Mutating a minibinder against an Actinomycetes beta-lactamase-related protein

The starting design is an 84-residue minibinder that sits along a sheet edge of a beta-lactamase-related domain-containing protein from Actinomycetes. Its first strand pairs with the target's edge strand, and its first helix lies across the neighboring side chains. All structures and binding effects here are computed estimates, and none has been tested in the lab.

Target sequence: MSSCLAIARIDRNEVEELISGDTSLLGGLDQRQIDEYSSFDLGSITKVLSTTSILIKFLETERLGIDNKVSKFLPAWDKGKKSEITLRHLLSHNSGLPAWRPFYISCQTADEVHSHISQIDLEQEPGTKFTYSDLGFITLGRIIEIVGSHNLDDIFYKVIAEPLGLASTKFGKPTDLNNVVATSIGDSIEYKMVESKKPYVIPEHSTDFARWRSHVLSGEINDGNSFHCFSGIAGHAGLFSNLIDLISFTQELNNSFKGEGFFDSRILNEFLAPSLEDSQGLGFKRWSVGPKSWSFGHFGFTGTGFAFHGRSQQALVYLTNRLHTVGEFKPMVEIWDSEFKNFSTRIARAS

Starting design: MRIRLSVDFDPATGRKIIRFSYDDPDHHPHFPDRFRDRFRDLFDFLRHHRHHFGLDDDDLDRIWDAGEEIRENGGSFEITLEDD

Predicted starting complex, target first:
């Protein structure tokens, strides 16, 4: 199906890795066997590794408060129900914003996207319904830039990547273009989404956009909004990383959970707590591993995922290029549920 | 401690090459028992993904036997799997 798989299971400092496959199935790209340094498009893991992580650090230094109104940072939001939206609402996916829009059809720049989001009608009252929303995290990315007074990628580097030694994790493009896995054929998946208006009902038409990518993506961000409007540097998607860096990050989350790590454990635990849904914290997804026991993490459309279980100090990293296939690809939720079941069984054995 | 198993493809012969390494910089006391438990866990993990790697029962038996050969001291092995 996909051309490669890199998985790690972590128990404190003990790491088990399973690595196999090639960077590409297609003969038009350089193929090489992957290793632990091969770069993967993280997709939505970006929401946690960058955006959520930076916000935790900003809370630690009191640069903002989790219940600040978005309009404090973005005055265009000081109208109607949007004036009630807080950072907490965005992080927990209950702001009322739509899940997804192909902004690149009518917008060319980050500023144009943010102006467009400020004008979009909410689908629900803030705080009343869970709707996983890229728009929310796009907005958090802008708020981070305002508070940090720099571009998101610079802030990510200084606040997260450099202190944690994540030498191969960066926005927009991988650190080594000769060791990156291929993803989809251009924008083909999002083209079909726009054309069919599924799974999202949207007003845009596929014929209104002339910049659909048609080549196999290798070292280019898969997400259309991030690539076309943000140069791959956005709060919802845009990171490349590898197995080594994600192992380190998940170990750091486990260390922080027990009060011995980079993130303040009281603030981290507030982010891990359930919001409207038991399955969602602030930025983190939550998965039950038993009565009153939860793992936390995120997975990405591109075939990536991680989970950590702070009480047992175990973690899972799962990296594929599921969108790089000749045929149909499995839904990410099916892939993840299978891997998570294995992980949860391992946790139960250790307790 | 780091334990890695990779499944590579030899382009010259079309055969699969299994590479395994075990690195324990802390030099844990009870090494052979810890190695056996960790290798068994990784082997079961590999078997769960066997369809992705195209590994049949004979392949898995060879991988298991190679792990048993180094159980006392750890280290690494490399084996080339037979076609069919």
């Amino acid at each position: 199906m996909s051309s490669c798989l890199a998985i790690a299971r972590i128990d404190r400092n003990e790491v088990e890795e399973l690595i196999s496959g090639d960077t590409s199935l297609l003969g038009g790209l350089d193929q090489r066997q992957i290793d632990e340094y091969s770069s993967f498009d993280l997709g939505s893991i970006t929401k946690v590794l960058s955006t959520t992580s930076i916000l935790i650090k900003f809370l630690e230094t009191e640069r903002l408060g989790i219940d600040n109104k978005v309009s404090k940072f973005l005055p265009a939001w000081d109208k109607g129900k949007k004036s009630e939206i807080t950072l907490r609402h965005l992080l927990s996916h209950n702001s009322g914003l739509p899940a997804w829009r192909p902004f690149y059809i009518s917008c060319q720049t980050a500023d144009e996207v943010h102006s467009h989001i400020s004008q979009i009608d909410l689908e629900q009252e803030p705080g009343t319904k869970f709707t996983y929303s890229d728009l929310g995290f796009i907005t958090l990315g802008r708020i981070i830039e305002i508070v940090g007074s720099h571009n998101l990628d610079d802030i990510f580097y200084k606040v997260i990547a450099e202190p944690l030694g994540l030498a191969s994790t960066k926005f927009g493009k991988p650190t080594d273009l000769n060791n990156v896995v291929a993803t989809s054929i251009g924008d083909s998946i999002e083209y079909k989404m726009v054309e069919s208006k599924k799974p999202y009902v949207i007003p845009e038409h596929s014929t209104d956009f002339a910049r659909w990518r048609s080549h196999v993506l290798s070292g280019e961000i898969n997400d259309g909004n991030s690539f076309h409007c943000f140069s791959g540097i956005a709060g919802h998607a845009g990171l490349f990383s590898n197995l080594i860096d994600l192992i380190s990050f998940t170990q750091e989350l486990n260390n922080s959970f027990k009060g011995e790590g980079f993130f303040d454990s009281r603030i981290l635990n507030e982010f891990l707590a359930p919001s409207l849904e038991d399955s969602q914290g602030l930025g983190f997804k939550r998965w039950s591993v038993g009565p009153k026991s939860w793992s936390f993490g995120h997975f990405g459309f591109t075939g990536t995922g991680f989970a950590f279980h702070g009480r047992s100090q175990q973690a899972l990293v799962y990296l594929t290029n599921r969108l790089h296939t000749v045929g149909e690809f499995k839904p990410m939720v099916e892939i993840w549920d299978s891997e998570f079941k294995n992980f949860s069984t391992r946790i139960a054995r250790a307790s | 401690m780091r334990i890695r198993l990779s499944v590579d493809f030899d382009p010259a012969t079309g055969r699969k090459i299994i590479r395994f390494s075990y690195d324990d910089p802390d030099h844990h006391p009870h090494f052979p028992d810890r190695f056996r438990d960790r290798f068994r866990d990784l082997f079961d993990f590999l078997r769960h993904h066997r369809h992705h790697f195209g590994l049949d029962d004979d392949d898995l038996d060879r991988i298991w036997d190679a792990g048993e050969e180094i159980r006392e001291n750890g280290g690494s092995f490399e084996i080339t799997l037979e076609d069919d």

Binder Met1, Ile3, Leu5 and Val7 make backbone hydrogen bonds along target Asn13, Val15, Glu17 and Ile19. Binder Arg2 and Arg4 form salt bridges with target Glu17, and Arg4 also reaches Glu36. From the helix, Phe45, His49 and Phe53 cover a greasy target patch around Ile7 and Leu18. All mutations below are in the binder.

The first mutant combines Ile3Tyr and His48Asp, and predicted affinity increases greatly. Tyr3 keeps the backbone bonds to target Val15 and Glu17 but gives up isoleucine's packing against Glu16, which binder Leu42 now touches. Helix position 48 has no lasting target contact before or after, so the contacts don't explain the size of the gain. Both mutations carry forward.

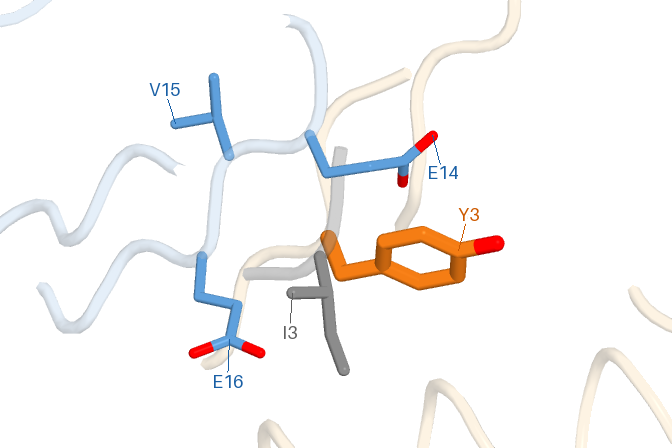
Ile3Tyr beside target Glu14, Val15 and Glu16, with the old side chain gray, the new one orange and target residues blue. In every panel, a dashed line is a polar contact in that particular model; the text counts only contacts that most of the models share.

With Met1Phe, Tyr3Glu, Asp8Phe and Leu42Ile, predicted binding is much weaker, and the binder cannot be placed reliably. The original residues pair with the target strand or rest against its Gln33 and Glu16. A glutamate near that acidic strand may be repelled, but any of the four could be responsible. None is kept.

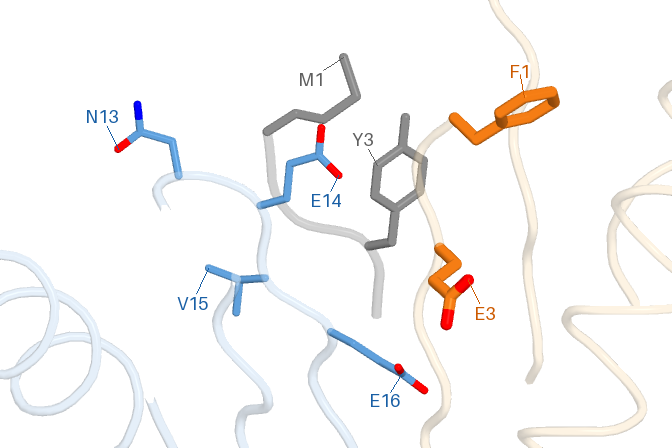
Tyr3Glu and Met1Phe with target Asn13 through Glu16.

Ser6Met with Phe45Leu scores above the best design so far, and both stay. On the strand, methionine keeps serine's contact with target Ile19 and extends to Asp35. On the helix, leucine still covers target Ile7, Arg9 and Leu18 but leaves Glu16, while binder Arg38 gains salt bridges to target Asp11 and Glu16. Either the longer reach or the new charge pairing could account for the gain.

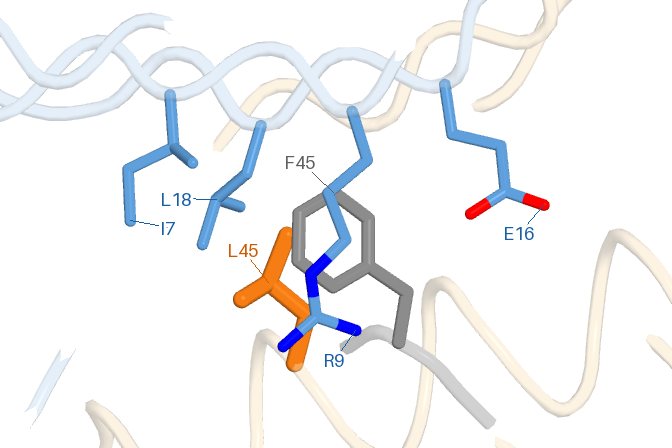
Phe45Leu among target Ile7, Arg9, Glu16 and Leu18.

Arg38His alone leaves predicted affinity about unchanged. Histidine trades salt bridges with target Asp11, Glu14 and Glu16 for hydrogen bonds to the two glutamates, and removes a positive charge from beside target Arg346. Those effects may cancel. Arg38 remains.

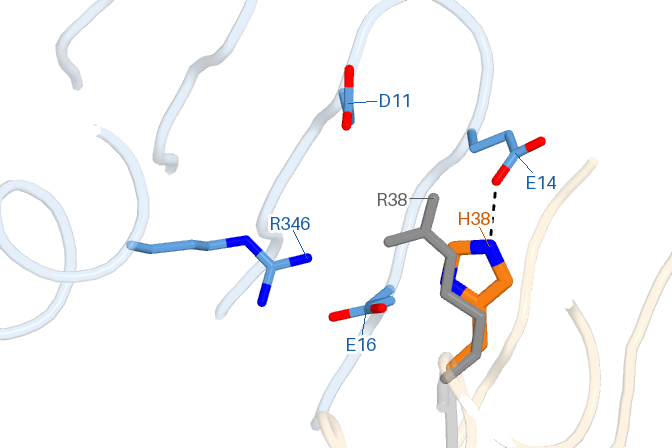
Arg38His with target Asp11, Glu14, Glu16 and Arg346.

Arg2Lys, Arg4Pro, Asp8Leu and Phe53Asn together are expected to hurt badly and are dropped. Arg4 lies against target Ile19 and pairs with Glu17 and Glu36, whereas proline only grazes Glu17, although binder Lys2 picks up the Glu36 bridge. Proline also suits a strand poorly, and binder Val7 loses its bond to target Ser20. Asn53 hydrogen-bonds to that serine but gives up packing against target Leu5. Proline is a plausible, unproven culprit.

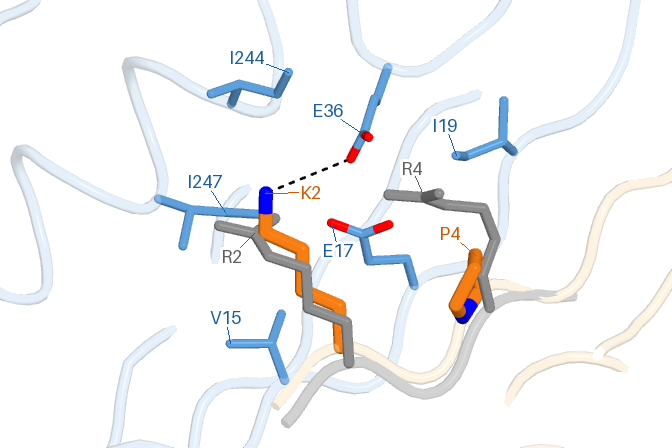
Arg2Lys and Arg4Pro near target Val15, Glu17, Ile19 and Glu36.

A mutant with Arg2Asn, Arg19Lys, Arg38Thr and Leu45Phe scores far below the best design so far and is set aside. Asn2 replaces a salt bridge to target Glu17 with a hydrogen bond, and Thr38 merely touches target Glu16. Phe45 meets the same residues as leucine, and binder position 19 has no persistent contact. Lost pairing with the acidic strand may matter: histidine's result suggests position 38 can do without charge, but threonine lacks its hydrogen bonds too.

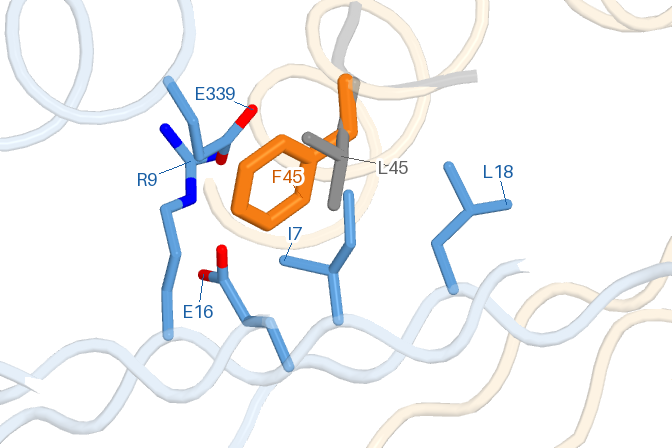
Leu45Phe with target Ile7, Arg9, Glu16, Leu18 and Glu339.

Combining Arg2Ile, Tyr3Arg, Arg4Tyr and Phe53His decreases predicted affinity sharply, leaving no trustworthy model of the complex. Removing both strand arginines that pair with target Glu17 is a reasonable suspect, as is the more polar ring at position 53, but there are no new contacts to check. All four are discarded.

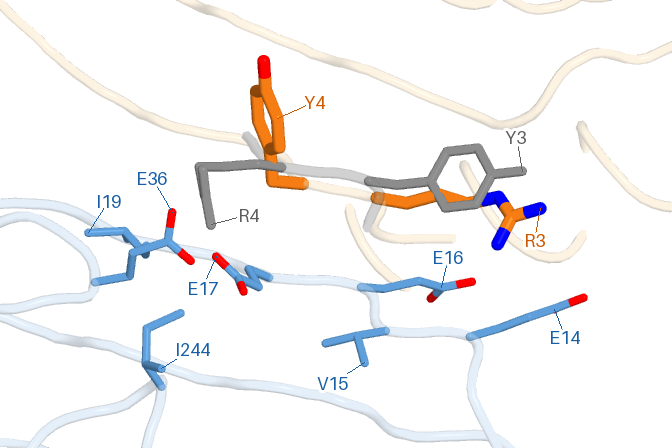
Tyr3Arg and Arg4Tyr with target Glu14 through Glu17, Ile19 and Glu36.

Ile79Leu scores about level with the best design so far. Neither residue holds a target contact from this spot on the binder's third strand, so a neutral result makes sense. Ile79 stays.

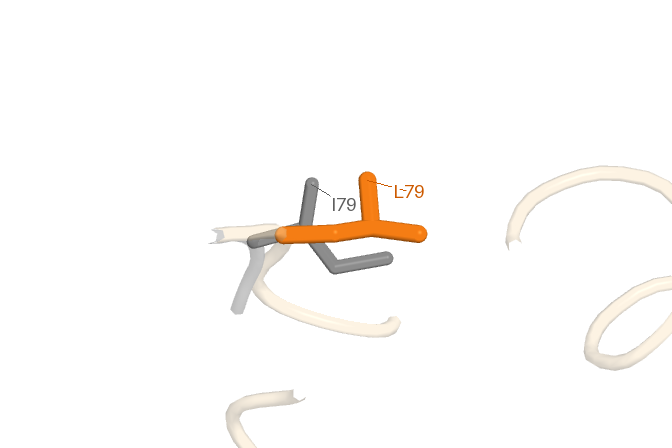
Ile79Leu, with no target residue near enough to draw.

Met6Phe plus Arg38Tyr is expected to be a weaker binder and is not kept. Phenylalanine touches target Ile19 and Asp35 just as methionine does. Tyrosine gives up arginine's salt bridges and engages only target Glu14. Since the tolerated histidine holds Glu16 as well, losing that partner may be the cost, though Phe6 could contribute.

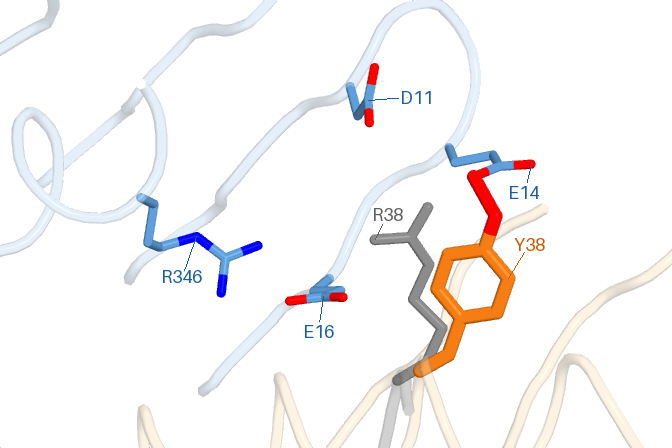
Arg38Tyr with target Asp11, Glu14, Glu16 and Arg346.

With His52Arg alone, predicted binding is stronger. Histidine, late in the first helix, only brushes target Met1, Ser2 and Leu5. Arginine hydrogen-bonds to target Ser2 and the backbone of Ser2 and Cys4, and lies against Leu5. Its length and hydrogen-bond donors seem to suit the target's N-terminus, and it carries forward.

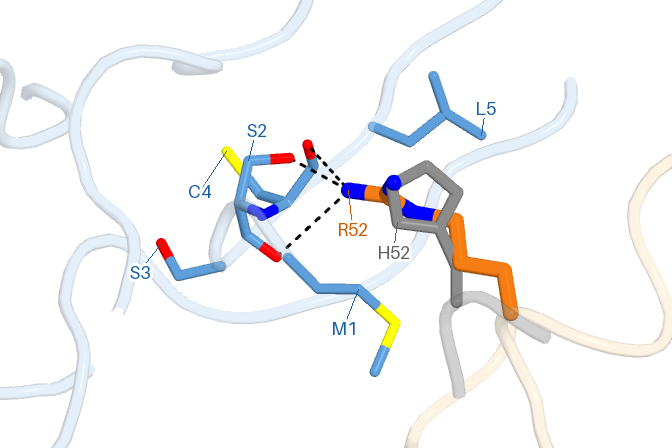
His52Arg beside target Met1 through Leu5.

Tyr3Ile and Arg52His restore two starting residues, and predicted affinity decreases. Ile3 regains packing against target Glu16, while His52 touches target Met1 and Leu5 without arginine's hydrogen bonds. Undoing the previous gain could be explanation enough, so this says little about position 3. Neither reversal is kept.

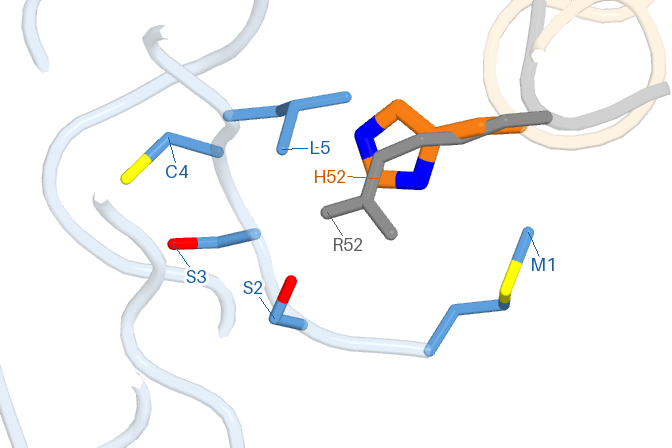
Arg52His beside target Met1 through Leu5.

For Arg4Tyr with Val7Phe, predicted binding is far weaker, and both are dropped. Tyr4 touches only target Glu17, losing the salt bridges and the Ile19 contact, though binder Arg2 now reaches target Glu36. Phe7 keeps the backbone pairing with target Ile19 but leans on Ser20 instead of hydrogen-bonding to it. Either change could loosen the strand's hold.

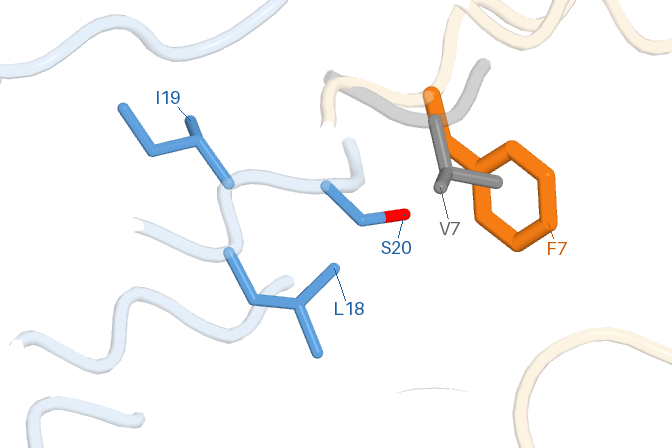
Val7Phe with target Leu18, Ile19 and Ser20.

Tyr3Leu, His51Asp, Asp59Glu and Ile70Val are together expected to help, and all are kept. Leu3 makes the same backbone bonds to target Val15 and Glu17, and the other three are helix positions without stable target contacts. Elsewhere, binder Met1 shifts a bond from target Asn13 to Glu14, and binder Arg38 loses its Glu14 salt bridge. These contacts offer no clear reason for the gain.

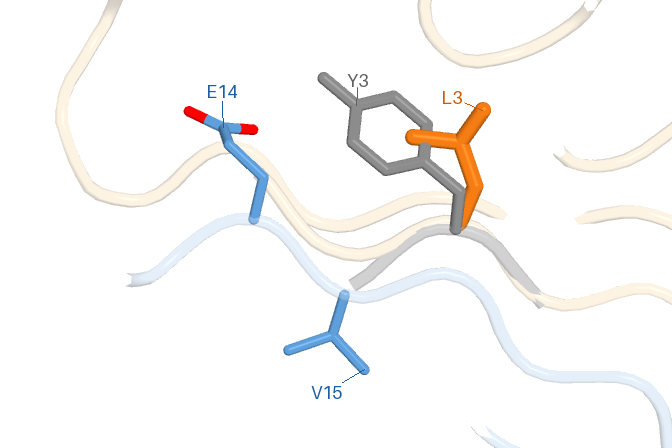
Tyr3Leu with target Glu14 and Val15.

A mutant carrying Val7Tyr, Arg38Asn, Leu42Asn and Arg52Trp is expected to be a much weaker binder, and its position on the target is uncertain. Before these mutations, binder Val7 hydrogen-bonds to target Ile19 and Ser20, Arg38 pairs with target Asp11 and Glu16, Leu42 rests against that glutamate, and Arg52 bonds to the backbone of target Ser2. Bulky rings at 7 and 52 may fit poorly, and asparagine may be too short at 38, but the four effects cannot be separated. None carries forward.

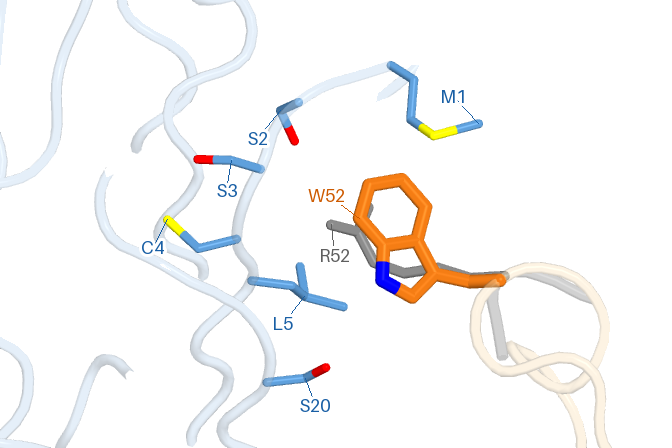
Arg52Trp beside target Met1 through Leu5 and Ser20.

The best design overall is the mutant that adds Tyr3Leu, His51Asp, Asp59Glu and Ile70Val, with predicted binding far stronger than the start. Its net mutations are Ile3Leu, Ser6Met, Phe45Leu, His48Asp, His51Asp, His52Arg, Asp59Glu and Ile70Val. In its confidently modeled interface, binder Asp48 and Asp41 form salt bridges with target Arg9 and Arg346, respectively.

Final design: MRLRLMVDFDPATGRKIIRFSYDDPDHHPHFPDRFRDRFRDLFDLLRDHRDRFGLDDDELDRIWDAGEEVRENGGSFEITLEDD

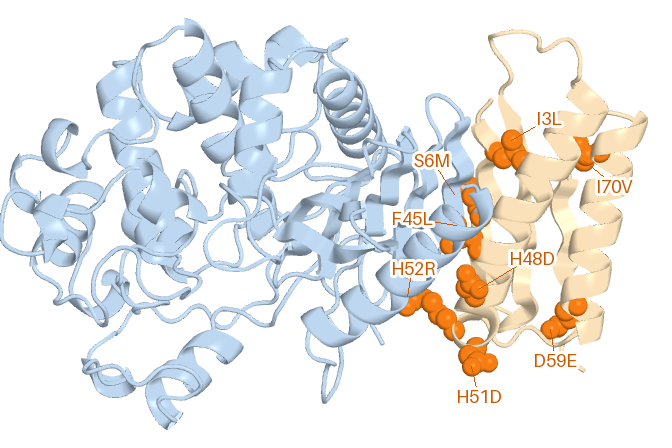
The final complex, with the target pale blue, the binder pale orange and side chains that differ from the start as orange spheres.

For this target, the predictions favor a regular strand at binder positions 1 to 7, paired with the sheet edge, with Arg2 and Arg4 facing target Glu17 and Glu36. Uncharged leucine or tyrosine fits position 3, methionine position 6 and valine position 7. On the helix, they favor Leu45, His49 and Phe53 over the target's Leu18 patch, though these preferences rest on grouped mutations or contacts alone. Single mutations support arginine at 52 to hydrogen-bond with the target's N-terminus, and either arginine or histidine at 38 to engage both target Glu14 and Glu16. The things to avoid, each seen only alongside other mutations, are replacing Arg2, Arg4 or Phe53, or putting proline in the strand, a charge at 3 or an aromatic ring at 7.